# Tuning a nanobody against a Methylobacterium protein

The target is a Methylobacterium protein of unassigned function, or possibly one domain of it.

Target sequence: MRLMILAVVALSASQAAADPCDIAAARIAAQVGGSVRTRIGPAIKMQHPEAANFSLDCKGAIISRVSGSKDDPGSVAGFAQLIARTSSLALGTTEDQAAGVMLSCVRAASRAAGTLKEAKASGLKVECFVKGDYVALEVTRP

Starting nanobody, numbered sequentially along the chain: QVQLQESGGGLVQAGGSLRLSCAASGNIRRILLMGWYRQAPGKEREFVAAISSSGTTFYADSVKGRFTISRDNAKNTVYLQMNSLKPEDTAVYYCASIFRGYWGQGTQVTVSS

Computed backbone of the complex, before any changes:
């Protein structure tokens, strides 16, 4: 009886009324140790200790973009790992492939602070911006 | 889709001030990084300032301490307050969503000596 009630609540009209992108975003947030905060149009704003900004964009039922920034001084390794793992879960690559493309982009942007850089590989497009301690990434499928 | 429109440019004497505005057609809270670029005749477009969705600001070294970028989410507008203007600040100023490639058409700033 409790299992049937939980299954009904889990599958009921609130899940059917929310689009699959919201469901996927909530699942990904939990898997990476974050949470969903709110939605603004296609953008699902999220929260995570390793990121000052963290969001997913929906295109219909499908997550089409992973975005984030780290604004604070210190190592960017945790932030980079967060975005790489999120991109793997949302966009269908491996975590190592996403990390490789991201690091290629960030390395280029670090040499040209204040200039948007782009890297494409492994079925991903990464755009990145670095200035001072600020690092921002957007990851899409090309 | 975001459409961007700059305003507030004009002619000003050195040492003067101008405030540029960038009105956006979409909700700028979605946009991770908004910025201003400028292009002087015969030069490449260069970074001036940026503001993140969390309110963090960034400036080119040449404008630090003189220019202030800000945003008003309720008005969907980004501002560039330009003080202590110099003739070398003369350029067309462009508002941009730094990611996704949305650009305004530009507004002319001319600083006379």
């Amino acid at each position: 009886m409790r299992l049937m009630i939980l299954a009904v609540v889990a599958l009921s009209a609130s899940q059917a009324a929310a689009d699959p992108c919201d469901i996927a975003a909530a699942r990904i947030a939990a898997q990476v140790g974050g949470s969903v905060r709110t939605r603004i149009g296609p953008a699902i704003k999220m929260q995570h200790p390793e990121a000052a900004n963290f969001s997913l964009d929906c295109k219909g039922a499908i997550i089409s973009r992973v975005s984030g920034s780290k604004d604070d001084p210190g190592s960017v390794a945790g932030f980079a790992q967060l975005i790489a793992r999120t991109s793997s879960l949302a966009l269908g690559t491996t975590e190592d492939q996403a990390a490789g493309v991201m690091l290629s982009c960030v390395r280029a942007a670090s040499r040209a602070a204040g200039t948007l850089k782009e890297a494409k590989a492994s079925g991903l497009k990464v755009e990145c911006f670095v200035k001072g301690d600020y690092v921002a990434l957007e990851v899409t499928r090309p | 889709q975001v459409q961007l429109q700059e305003s507030g440019g004009g002619l000003v004497q050195a040492g003067g001030s101008l405030r540029l505005s960038c009105a956006a057609s979409g909700n700028i809270r979605r946009i991770l990084l908004m910025g201003w670029y400028r292009q002087a005749p015969g030069k490449e477009r260069e970074f001036v300032a940026a503001i993140s969705s969390s309110g963090t600001t960034f400036y080119a070294d040449s404008v630090k301490g003189r220019f202030t970028i800000s945003r008003d989410n309720a008005k969907n507008t980004v501002y560039l307050q330009m003080n202590s203007l110099k003739p070398e600040d003369t350029a067309v100023y462009y508002c941009a969503s730094i990611f996704r490639g949305y650009w305004g058409q530009g507004t002319q700033v001319t600083v006379s000596s």

Nothing here is measured in an assay: all structures and effects on binding are a model's predictions.

## The CDR1 and CDR3 loops

What happens with phenylalanine in place of the binder's Arg30, a CDR1 residue resting on the target's Ile40 and Pro42? The mutation is predicted to be advantageous, and this design becomes the incumbent, the one on which further mutations are made. Phe30 lies against target Ala43, while binder Ser54 loses a hydrogen bond to target Asn53. A ring probably suits this nonpolar patch better than a positive charge does.

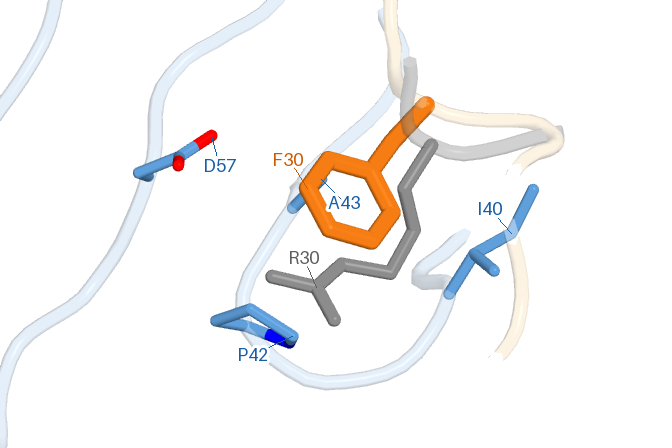
Phenylalanine in place of Arg30 near target Ile40, Pro42 and Ala43, with the old side chain gray, the new one orange and target residues blue. Only one of the repeated predictions is pictured each time, with dashes for its possible hydrogen bonds; some don't hold up in repeat predictions, and the text doesn't count them.

In CDR3, Phe99 sits among the target's Leu116, Glu127, Cys128, Phe129, Ala136 and Glu138. How does leucine fare in its place? Predicted affinity decreases sharply. Leucine no longer reaches target Leu116 or Phe129, which suggests that the site needs a broad nonpolar ring to cover it.

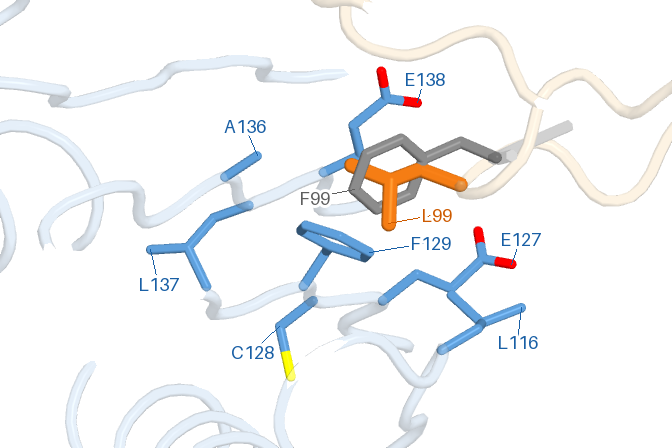
Leucine in place of Phe99, with target Leu116, Cys128, Phe129 and Ala136.

What about methionine in place of Asn27, which leans on target Ile40 from CDR1? It comes out behind in the prediction. Methionine meets the same isoleucine, and binder Ser54 switches its hydrogen bond from target Asp71 to Asn53. These contacts do not readily explain the loss.

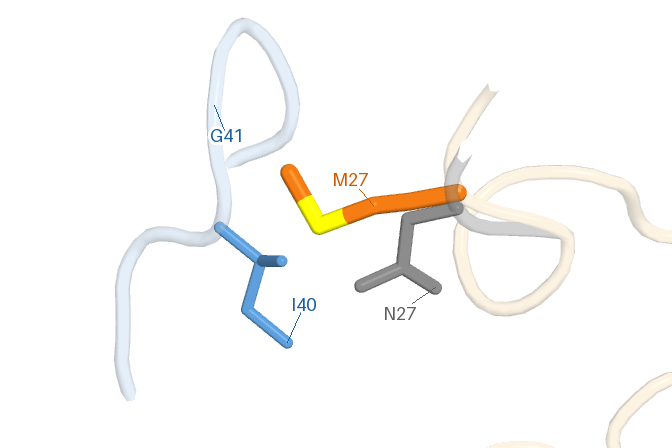
Methionine in place of Asn27, beside target Ile40 and Gly41.

## CDR2 beside target Lys131 and Tyr134

The binder's Phe58 lies against the target's Lys131 and Tyr134. What does asparagine do in its place? The mutation is predicted to be severely damaging, and the model cannot place the nanobody with confidence. A small polar amide presumably cannot replace the nonpolar packing.

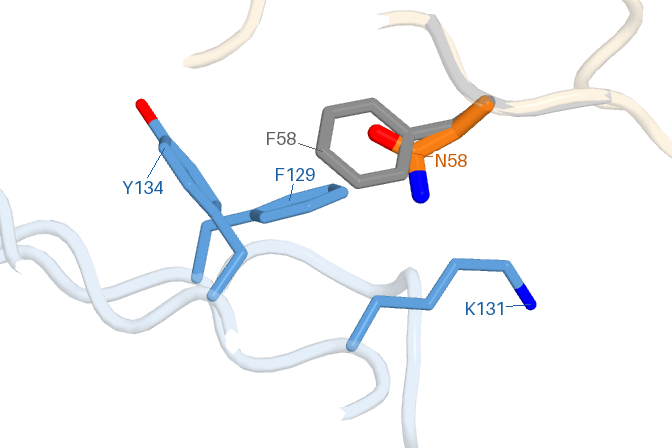
Asparagine in place of Phe58, laid onto the earlier pose beside target Phe129, Lys131 and Tyr134.

And what of leucine in place of Phe58, facing the same two residues? Predicted affinity increases greatly, and Leu58 joins Phe30 in the incumbent. Leucine keeps both contacts and adds target Phe129. In the binder's framework, Tyr37 gains a hydrogen bond to the backbone of target Gly114, and Phe47 settles against Gly114 and Phe129, although binder Asn27 eases away from target Ile40. A more compact hydrophobic side chain may let this face of the nanobody sit closer.

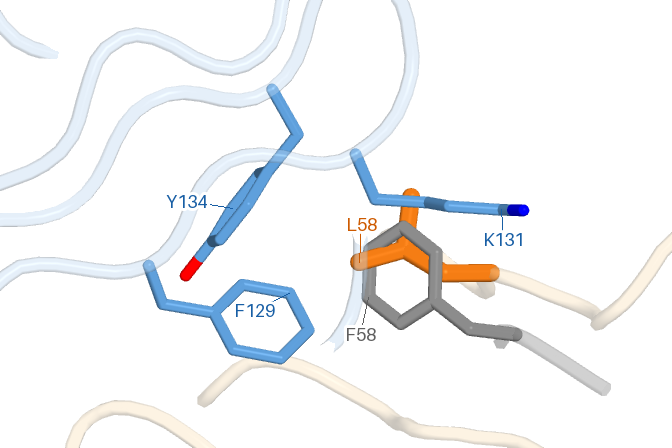
Leucine in place of Phe58, with target Phe129, Lys131 and Tyr134.

## Charge and packing in CDR3 and CDR1

Arg100 in CDR3 forms salt bridges with the target's Asp57 and Glu138, while pressing against its like-charged Arg65. What follows from leucine in place of Arg100? This is predicted to destabilize the complex. Leu100 finds no lasting partner, and new packing by binder Phe30 and Ile98 does not compensate. The salt bridges seem to be worth more than any repulsion costs.

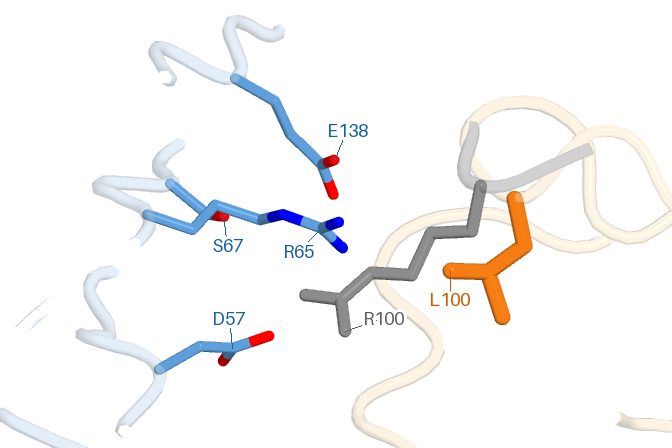
Leucine in place of Arg100, with target Asp57, Arg65 and Glu138.

With Leu58 present, the binder's Asn27 only grazes target Ile40. How does methionine in place of Asn27 fare in this round? Again it comes out behind in the prediction. Methionine just brushes target Ile40 and Gly41, while binder Ile98 gains contact with target Leu116. The methionine appears to find little to bury itself against, though the cause of the loss is unclear.

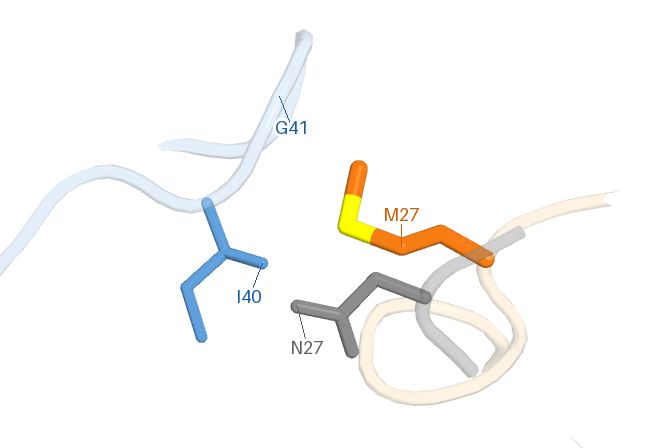
Methionine in place of Asn27, near target Ile40 and Gly41.

Leu33 in CDR1 nestles against the target's Phe129 and Tyr134. What if phenylalanine takes its place? Predicted affinity decreases steeply, and no reliable binding arrangement emerges. The larger, stiffer side chain may not fit beside the two target rings.

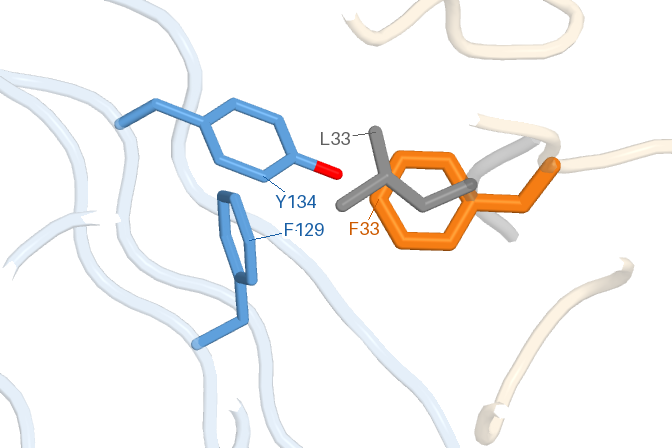
Phenylalanine in place of Leu33, superimposed on the earlier pose with target Phe129 and Tyr134.

The incumbent's Phe99 touches target Leu116 and two strand segments, Glu127 to Phe129 and Ala136 to Glu138. What does aspartate do in its place? It is predicted to be highly damaging, leaving the nanobody's position uncertain. A short carboxylate would give up the ring's packing and probably be repelled by the two target glutamates.

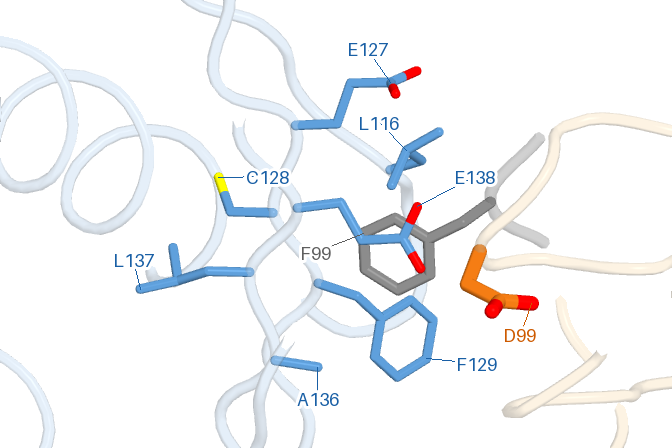
Aspartate in place of Phe99, laid onto the earlier pose near target Glu127, Phe129 and Glu138.

How does glutamate, one carbon longer, fare in place of Phe99 among those same neighbors? It too comes out far behind in the prediction, with no dependable model of the complex. Extra reach apparently does not help an acid in a partly nonpolar site flanked by other acids.

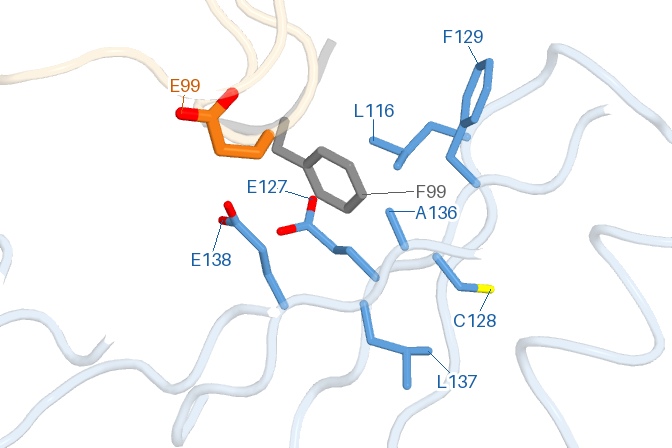
Glutamate in place of Phe99, laid onto the earlier pose near target Glu127, Phe129 and Glu138.

What about histidine in place of Phe99, offering that surface a different aromatic ring? It is predicted to destabilize the complex greatly. Histidine retains much of the contact but loses target Glu127 and Phe129. Aromaticity alone seems insufficient when the ring is smaller and more polar.

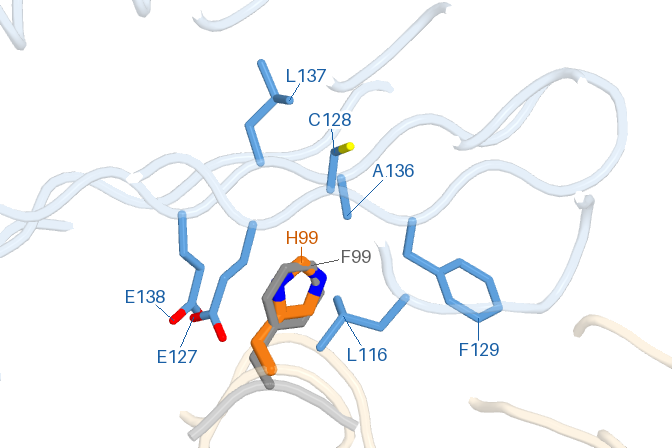
Histidine in place of Phe99, with target Leu116, Glu127, Phe129 and Ala136.

## The CDR1 and CDR2 loops

The binder's Phe30 rests on target Ala43. What happens with lysine in its place? Predicted affinity decreases. Lysine lies against target Ile40 instead, and binder Ile98 picks up target Leu116. Like the original arginine, a flexible, positive side chain seems a poorer match here than a ring.

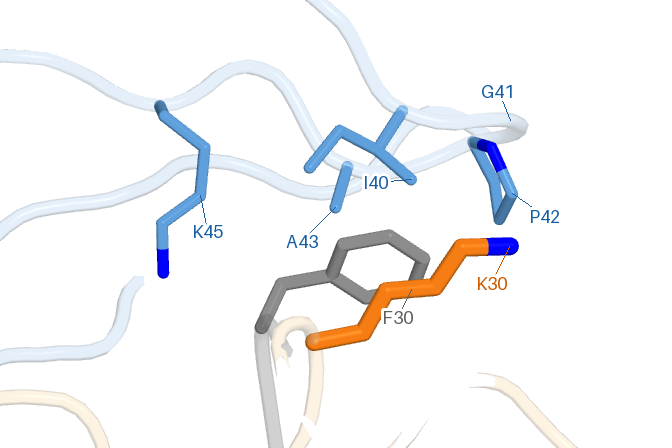
Lysine in place of Phe30, with target Ile40, Ala43 and Lys45.

And tyrosine in place of Phe30, starting from that same contact with Ala43? The mutation is predicted to be tolerated, with no clear gain or loss, so the incumbent keeps phenylalanine. Tyrosine spreads across target Ile40, Pro42 and Ala43. The shared ring is probably what matters, since the wider contact brings no evident benefit.

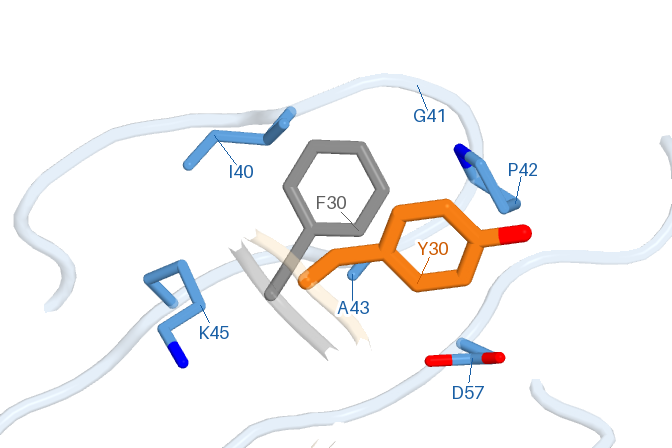
Tyrosine in place of Phe30, with target Ile40, Pro42 and Ala43.

Leu58 in CDR2 sits against the target's Phe129, Lys131 and Tyr134. How does serine fare in its place? It comes out far behind in the prediction, and how the nanobody would dock is left in doubt. As with asparagine, a small polar side chain probably leaves this greasy surface uncovered.

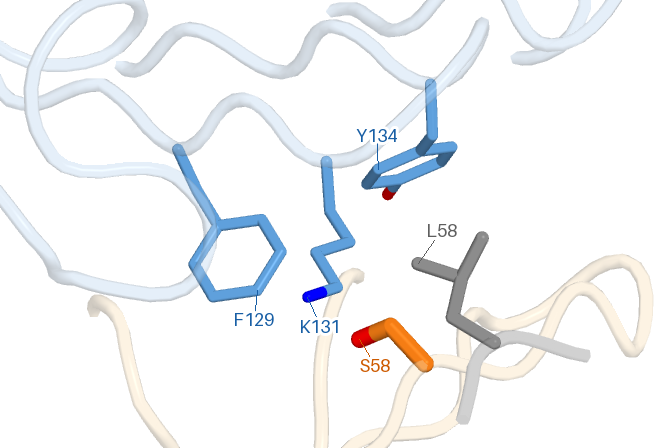
Serine in place of Leu58, laid onto the earlier pose beside target Phe129, Lys131 and Tyr134.

Also in CDR2, the binder's Ser53 forms a hydrogen bond with the target's Asn53. What comes of aspartate in place of this serine? It is predicted to stabilize the complex, and it enters the incumbent. Asp53 trades the hydrogen bond for a salt bridge with target Lys45, while binder Ser52 loses contact with target Tyr134. Pairing opposite charges likely outweighs both losses.

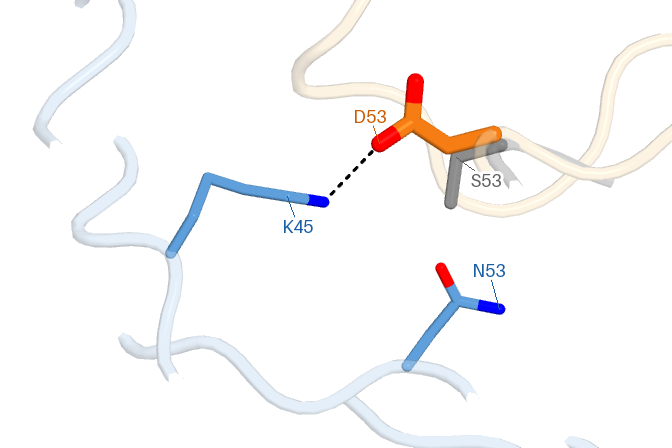
Aspartate in place of Ser53, with target Lys45 and Asn53.

## The whole interface

The best design overall carries Phe30, Asp53 and Leu58. It comes out far ahead of the starting nanobody in the prediction, and its interface is modelled with confidence.

Final sequence: QVQLQESGGGLVQAGGSLRLSCAASGNIRFILLMGWYRQAPGKEREFVAAISDSGTTLYADSVKGRFTISRDNAKNTVYLQMNSLKPEDTAVYYCASIFRGYWGQGTQVTVSS

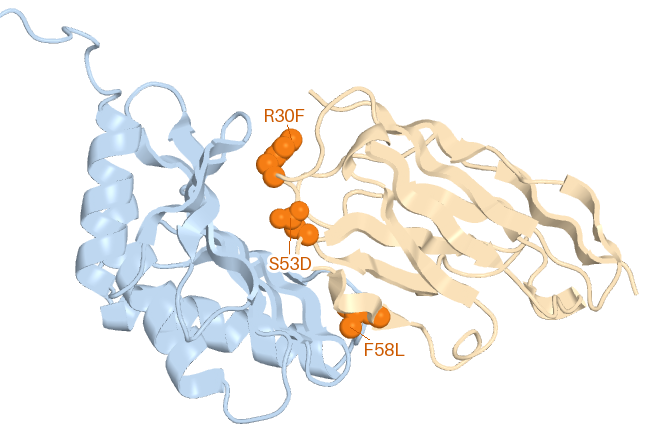
The final complex, with the target pale blue, the binder pale orange and the side chains of binder Phe30, Asp53 and Leu58 as orange spheres.

The predictions favor a closely fitted hydrophobic core around target Phe129 and Tyr134, carried by binder Phe99, Leu33 and Leu58. Position 99 appears to need a broad nonpolar ring, while positions 33 and 58 do better with leucine than with phenylalanine. Around this core, the predictions favor an aromatic ring at binder position 30 and complementary charges: binder Arg100 facing target Asp57 and Glu138, and binder Asp53 facing target Lys45.

The choices to avoid in the binder, as predicted, are smaller or acidic residues at 99, small polar ones at 58, extra bulk at 33, a positive charge at 30, methionine at 27, and giving up the salt bridges at 100.